Client: How does a binder grip a site where exposed hydrophobic side chains lie beside glycines, which offer only backbone, and a polar rim? The target is the UPF0102 protein CME01_10420 from Alphaproteobacteria.

Target sequence: MKPWQGQVNNFVGQGGEAAAGRFLQQQGYEIVETNWTCKIGEIDLIARQNRLIIFVEVKTSKTIASALQMIGQAQQRRITNAAQIWIRENAFGPSYLFRFDAILVGSDQKLQHIQGAWTA

Starting minibinder, 84 residues: SGEGARRLEELYRTEKDIVEFFEKALSIFFELAEGNERLQRSAKKILIDLFAAVVGDPEAAERSFRRFLELVREAERARAAREQ

Backbone model:
């Protein structure tokens, strides 16, 4: 038994999230939170560009597949509900906009950013 | 001596699938650094940095890979010292 085999999925997930964060920074976003957790859910990345806040789910796979089918409605609801808690905790003014995105990271070194992957 | 670093340079240039590269690189490194948790933790961190960089920052990816090779050479030296 190789000692890293139980850890490969964890490393793949961490690498994919780090790649998504770096991509967002290159696109002009500031990363506000990573792996933010509350009692009812967790959010992989929260990022900001001007008065836009995005809540991002990151999926890493061996091949790039359809992003929306990988993020089921139950997961979308949990992320949406967690985002509402985060928003309340940060007291944003009415000019702020919020969006739910997905980022797919393929092991073939490709990345797909789906803006507005679902709505609240 | 130097064989691990050479194998990893070849792997980096030929294995374009990030997950396959991770699995093979970890396999090589953990054999070299068996029992050395400090080196193993450092390798994991550097390889995560490499994963993050290959998607859009080839210069950062190259830097992370060179840091990984330095760690491999350290592991090779430590292993050679134990075998004496």
């Amino acid at each position: 038994m190789k000692p890293w085999q139980g850890q490969v999925n964890n490393f793949v997930g961490q690498g994919g999230e780090a790649a998504a964060g770096r991509f967002l920074q290159q696109q002009g976003y500031e990363i506000v939170e990573t792996n933010w957790t509350c009692k009812i859910g967790e959010i992989d990345l929260i990022a900001r560009q001007n008065r836009l806040i995005i809540f991002v789910e990151v999926k890493t796979s061996k091949t790039i597949a359809s992003a929306l089918q990988m993020i089921g409605q139950a997961q979308q609801r949990r992320i949406t509900n967690a985002a509402q808690i985060w928003i309340r905790e940060n007291a944003f003014g009415p000019s702020y906009l919020f969006r739910f995105d997905a980022i797919l990271v393929g092991s073939d070194q490709k990345l797909q950013h789906i803006q507005g992957a679902w709505t609240a | 001596s130097g064989e691990g670093a050479r194998r990893l340079e070849e792997l980096y240039r030929t294995e374009k699938d990030i997950v396959e590269f991770f699995e093979k690189a970890l396999s090589i490194f953990f054999e070299l650094a068996e029992g050395n948790e400090r080196l193993q933790r450092s390798a994991k961190k550097i390889l995560i940095d490499l994963f993050a960089a290959v998607v859009g920052d080839p210069e950062a990816a190259e830097r992370s890979f060179r840091r990984f090779l330095e760690l491999v050479r350290e592991a090779e030296r430590a292993r050679a010292a134990r075998e004496q």

Consultant: The binder's second and third helices cover a target helix bearing Trp4, Val8, Phe11, Val12, Gly15 and Gly16, while binder Ile18 makes a backbone hydrogen bond to target Ser107. All structures and substitution effects here are computed predictions, not measurements. Each design is compared with the parent sequence, the best one so far.

Client: What does Phe51Leu + Val55Tyr do?

Consultant: The modelled interaction gets weaker. Binder Phe51 covers target Val12, Gly15 and Gly16, whereas leucine reaches only Gly15. Tyr55 adds contacts with target Val105 and Lys110 and a hydrogen bond to the Gly106 backbone. Losing the ring over the glycines may outweigh those gains, but the substitutions are not separated.

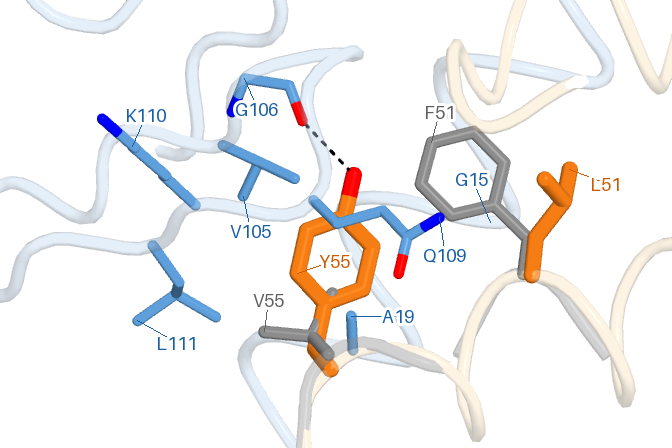
Phe51Leu + Val55Tyr near target Gly15, Gly106 and Gln109, with old side chains gray, new ones orange and target residues blue. Here and below, any dashes link polar atoms that lie close in one sampled model; the description keeps to bonds found in a majority of the models.

Client: And Val19Glu + Val54Glu?

Consultant: Predicted binding is far weaker, and the binder cannot be placed reliably. In the parent sequence, Val19 touches target Val12 and Ser107, and Val54 touches target Gln109. Partly burying a charge at either position is plausibly costly.

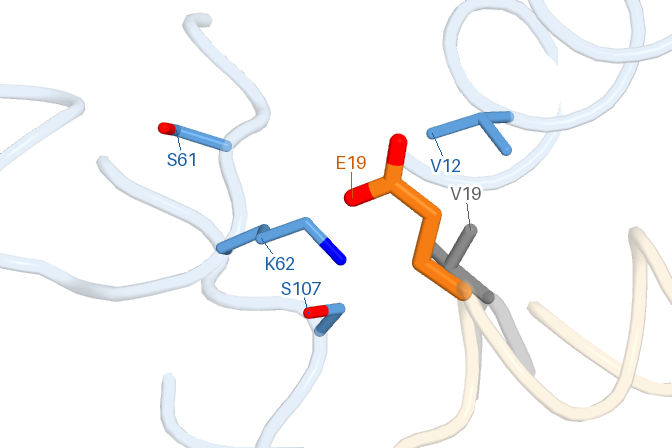
Val19Glu beside target Val12, Ser61, Lys62 and Ser107.

Client: How about Phe30Asn + Ala52Glu?

Consultant: This greatly weakens the modelled interaction, leaving no trustworthy arrangement. Binder Phe30 normally lies against target Trp4, and Ala52 against target Ala18. Asparagine gives up aromatic packing, and glutamate may crowd a small nonpolar contact.

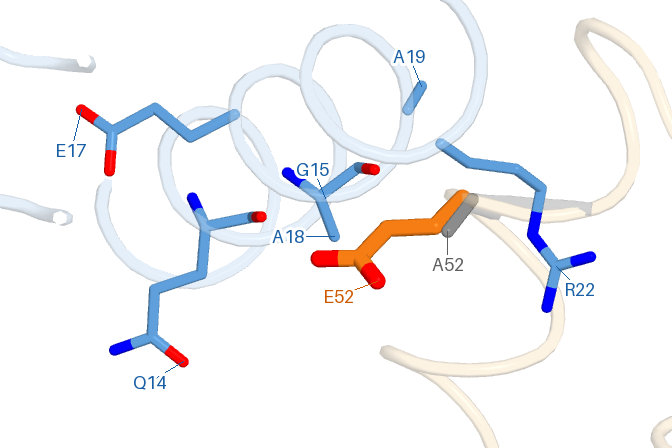
Ala52Glu, overlaid on the parent's pose, near target Gln14, Ala18 and Arg22.

Client: What happens with Ile48Leu?

Consultant: The modelled interaction gets stronger, and Leu48 enters the parent sequence. Both isomers touch target Phe11 and Gln14, so moving the branch point may simply improve the fit or suit the helix. Elsewhere, binder Leu26 gains target Val8, while binder Lys16 loses its backbone hydrogen bond to target Gln109.

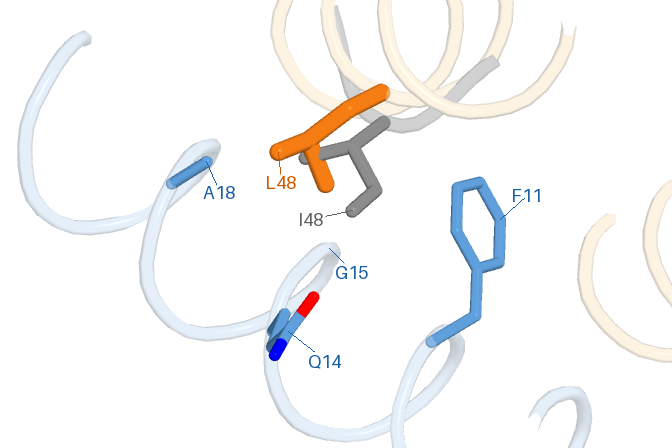
Ile48Leu beside target Phe11, Gln14, Gly15 and Ala18.

Client: And Val54Ser?

Consultant: Predicted binding weakens. Binder Val54 now only grazes target Gln109, and serine makes fuller contact with it, so the contacts do not explain the decline.

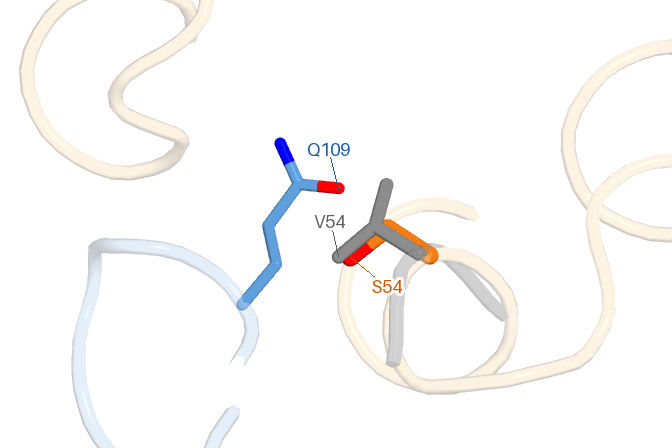
Val54Ser next to target Gln109.

Client: What about Lys16Pro + Leu48Ser?

Consultant: The modelled interaction is much weaker, with the binder's position uncertain. Serine probably cannot replace leucine against target Phe11 and Gln14. Binder Lys16 only brushes target Ser107 and Gln109, but proline could distort its loop.

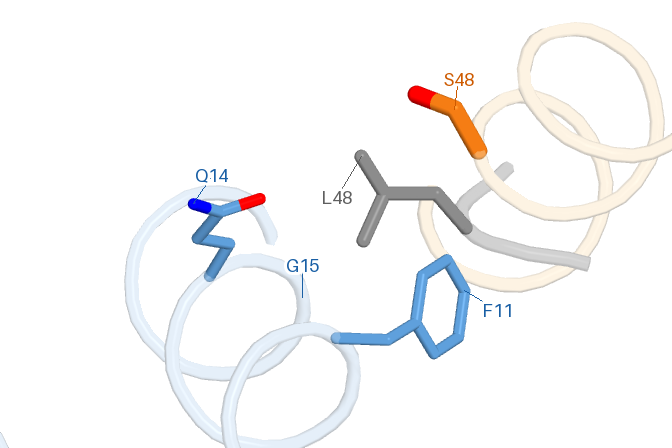
Leu48Ser near target Phe11, Gln14 and Gly15.

Client: How does Leu47Trp fare?

Consultant: Predicted binding falls sharply. Either side chain touches target Phe11, but with tryptophan, binder Val19, Phe22 and Glu23 lose target Val12, Phe11 and Val8, respectively. Despite new contacts from binder Phe30, Phe51 and Ala52, the larger ring seems to pry part of the second helix away.

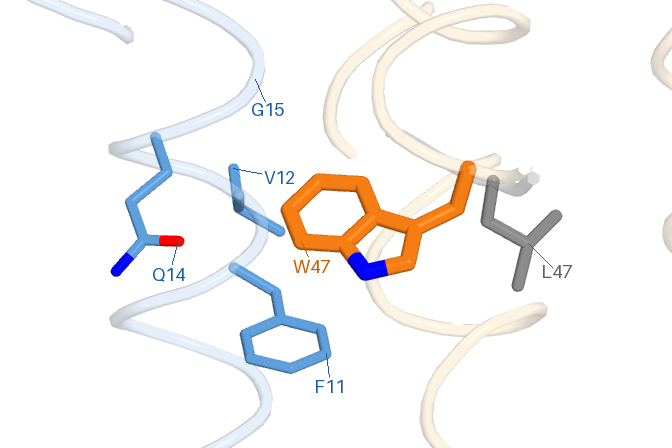
Leu47Trp near target Phe11, Val12, Gln14 and Gly15.

Client: And Leu48Tyr + Phe51Met?

Consultant: The computed interaction becomes far weaker, and no dependable complex emerges. Tyrosine may be too bulky for leucine's place against target Phe11 and Gln14, while methionine removes a flat ring from target Phe11 and Gly15. Either could be responsible.

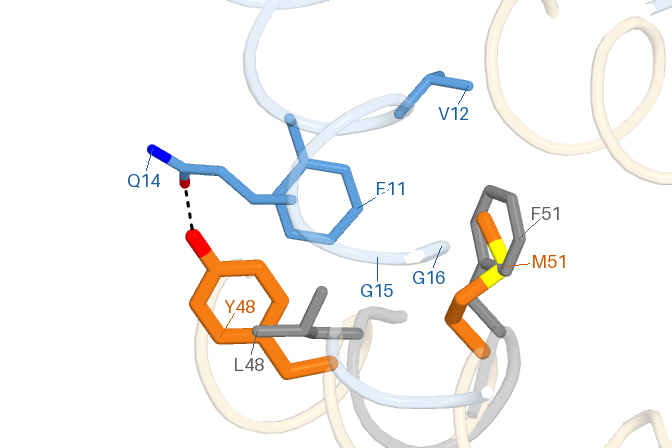
Leu48Tyr + Phe51Met near target Phe11, Gln14, Gly15 and Gly16.

Client: What comes of Val19Phe + Ser27Met?

Consultant: Together they strengthen the modelled interaction, and both are carried forward. Where Val19 touches only target Val12, phenylalanine also reaches Thr60, Ser61, Gly106 and Ser107. Met27 keeps serine's contact with target Trp4 and adds Val8. Both plausibly fill spare room, although binder Lys44 loses its hydrogen bond to target Gln7.

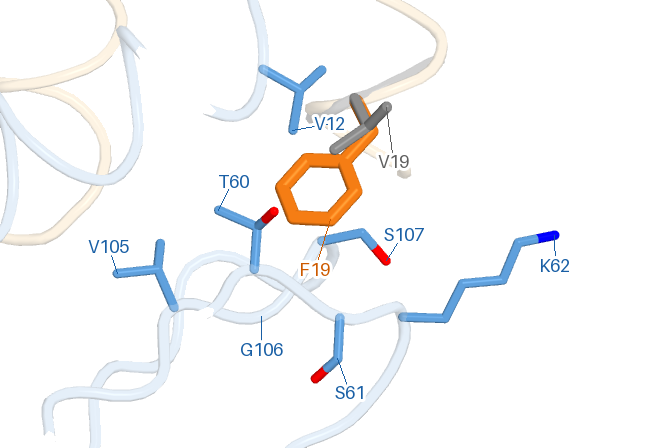
Val19Phe among target Val12, Thr60, Ser61, Gly106 and Ser107.

Client: What about Lys16Leu + Leu47Ile?

Consultant: Expected binding is much weaker, with no reliable placement. Binder Lys16 has little contact with target Ser107 and Gln109, whereas Leu47 rests on target Phe11. Position 47 may need leucine's particular shape, though the loop substitution could also matter.

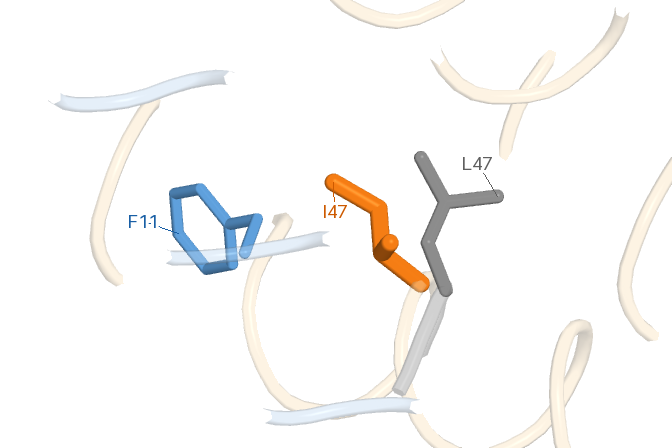
Leu47Ile beside target Phe11.

Client: And Asp17Gly?

Consultant: That alone makes the modelled interaction far weaker and its geometry uncertain. Binder Asp17 hydrogen-bonds to target Ser107. Glycine removes that side chain and may loosen the loop leading into binder Ile18.

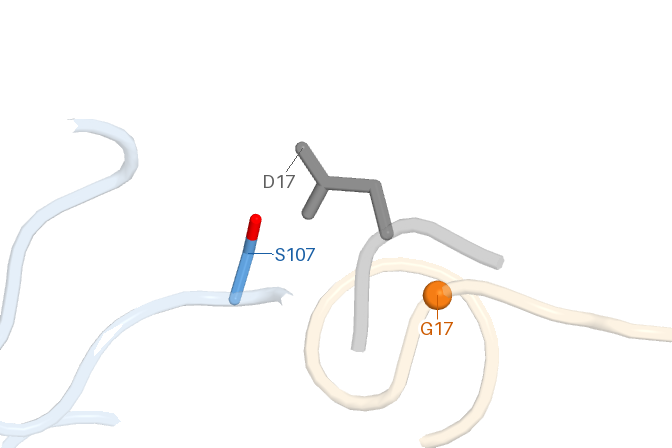
Asp17Gly next to target Ser107.

Client: What does Glu23Asp do?

Consultant: It weakens predicted binding considerably. Binder Glu23 lies against target Val12, while the shorter aspartate only skims Trp4 and Val8. Binder Met27 and Phe30 also lose target Val8. With the charge unchanged, reach or helix preference is the likelier cause.

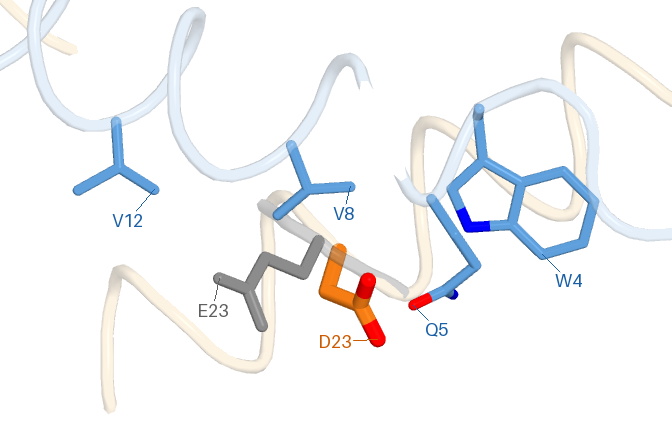
Glu23Asp near target Trp4, Gln5, Val8 and Val12.

Client: How about Ile18Leu + Glu23Tyr?

Consultant: The modelled interaction gets much weaker. Leu18 preserves isoleucine's contacts with target Ser107 and Gln109, including the backbone hydrogen bond. Tyr23 trades target Val12 for Val8 and a hydrogen bond to Gln5. It may displace binder Met27 and Phe30, which both lose target Val8, but its effect is not isolated.

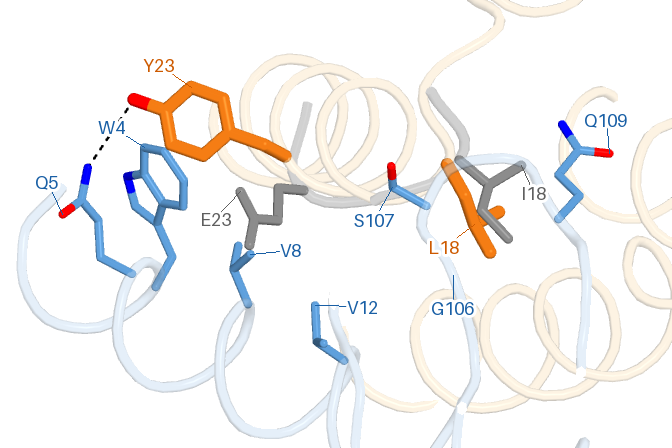
Ile18Leu + Glu23Tyr near target Gln5, Val8, Ser107 and Gln109.

Client: And Phe30Met + Phe51Trp?

Consultant: Predicted binding drops steeply, and the binder has no convincing position. In the parent sequence, Phe30 covers target Trp4, Gln7 and Val8, and Phe51 covers target Gly15 and Gly16. Methionine lacks the flat face, and tryptophan may not fit so near the target backbone.

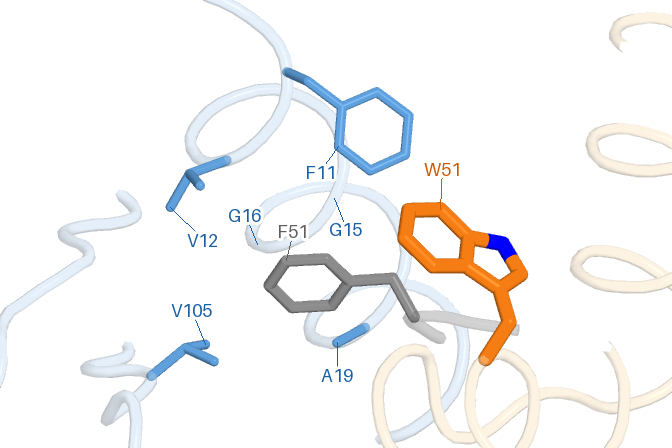
Phe51Trp, overlaid on the parent's pose, near target Phe11, Gly15, Gly16 and Ala19.

Client: What happens with Glu23Lys + Val54Ser?

Consultant: The modelled interaction strengthens, so both join the parent sequence. Lys23 keeps target Val12 and adds Val8, presumably through its long hydrocarbon stem. Ser54, like valine, hardly meets target Gln109. Binder Val55 gains that glutamine, while binder Asp17 loses its hydrogen bond to target Ser107. Lysine is the likelier contributor, since Val54Ser alone is unfavorable, though in a different parent sequence.

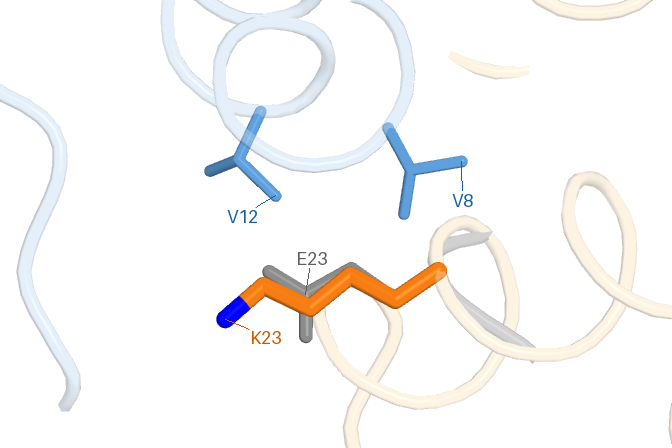
Glu23Lys beside target Val8 and Val12.

Client: What about Phe30Lys + Val55Ile?

Consultant: The computed interaction is far weaker, and the binder shifts. Lys30 makes no lasting contact in place of the ring on target Trp4, Gln7 and Val8. Ile55 retains target Gln109 and Leu111 but loses Ala19. Binder Lys23 and Met27 lose contacts too, suggesting a wider disturbance.

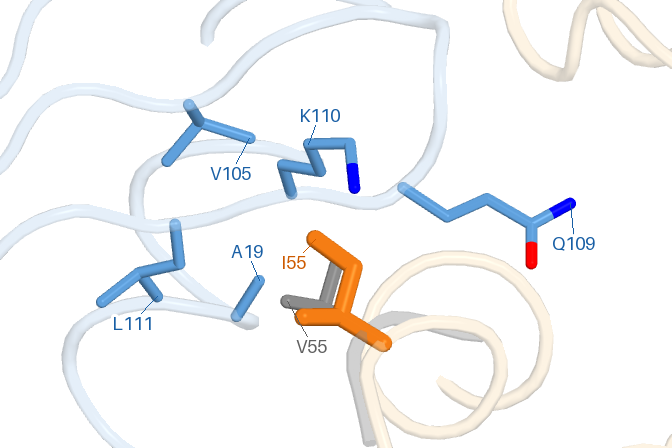
Val55Ile near target Ala19, Gln109 and Leu111.

Client: And Phe19Leu + Lys23Arg?

Consultant: This pair leaves predicted binding much weaker. Leu19 keeps most of phenylalanine's contacts but misses target Gly106, and Arg23 holds target Val8 but loses Val12. Shape appears to matter even when the chemical class is preserved.

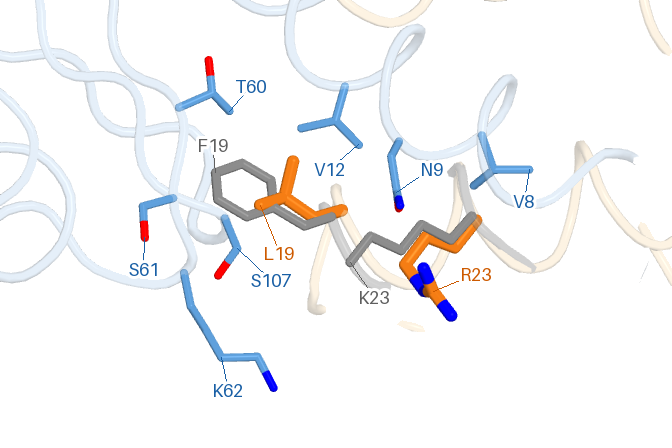
Phe19Leu + Lys23Arg near target Val8, Val12, Thr60 and Ser107.

Client: Which design comes out best overall?

Consultant: The one carrying Val19Phe + Glu23Lys + Ser27Met + Ile48Leu + Val54Ser. Its modelled interaction is far stronger than the starting design's, and its interface is predicted with confidence.

Final sequence: SGEGARRLEELYRTEKDIFEFFKKALMIFFELAEGNERLQRSAKKILLDLFAASVGDPEAAERSFRRFLELVREAERARAAREQ

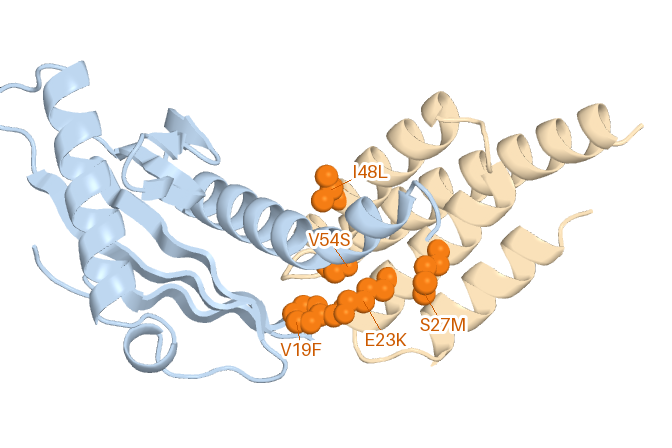
The whole final complex, with the target pale blue, the binder pale orange and side chains that differ from the start as orange spheres.

Client: So what does this target want from a binder?

Consultant: The predictions favor closely fitted nonpolar cover along the target helix. That means phenylalanine at binder position 51 over target Gly15 and Gly16, leucines at 47 and 48 against target Phe11, and Met27 and Phe30 on target Trp4 and Val8. Binder position 23 appears to suit a long, slender side chain spanning target Val8 and Val12.

Around target Ser107, they favor an aromatic ring at binder position 19, the backbone hydrogen bond from Ile18, and Asp17, which finally pairs with target Lys62. At the rim, binder Val55 meets target Ala19 and Leu111, while binder Glu31 and Asp57 form salt bridges with target Lys2 and Arg22, although neither acid is varied.

The predictions disfavor glycine at binder position 17, aspartate at 23 and tryptophan at 47. They also argue against replacing the rings at 30 and 51 or putting polar side chains at 19, 48 and 52, though that evidence comes only from paired substitutions.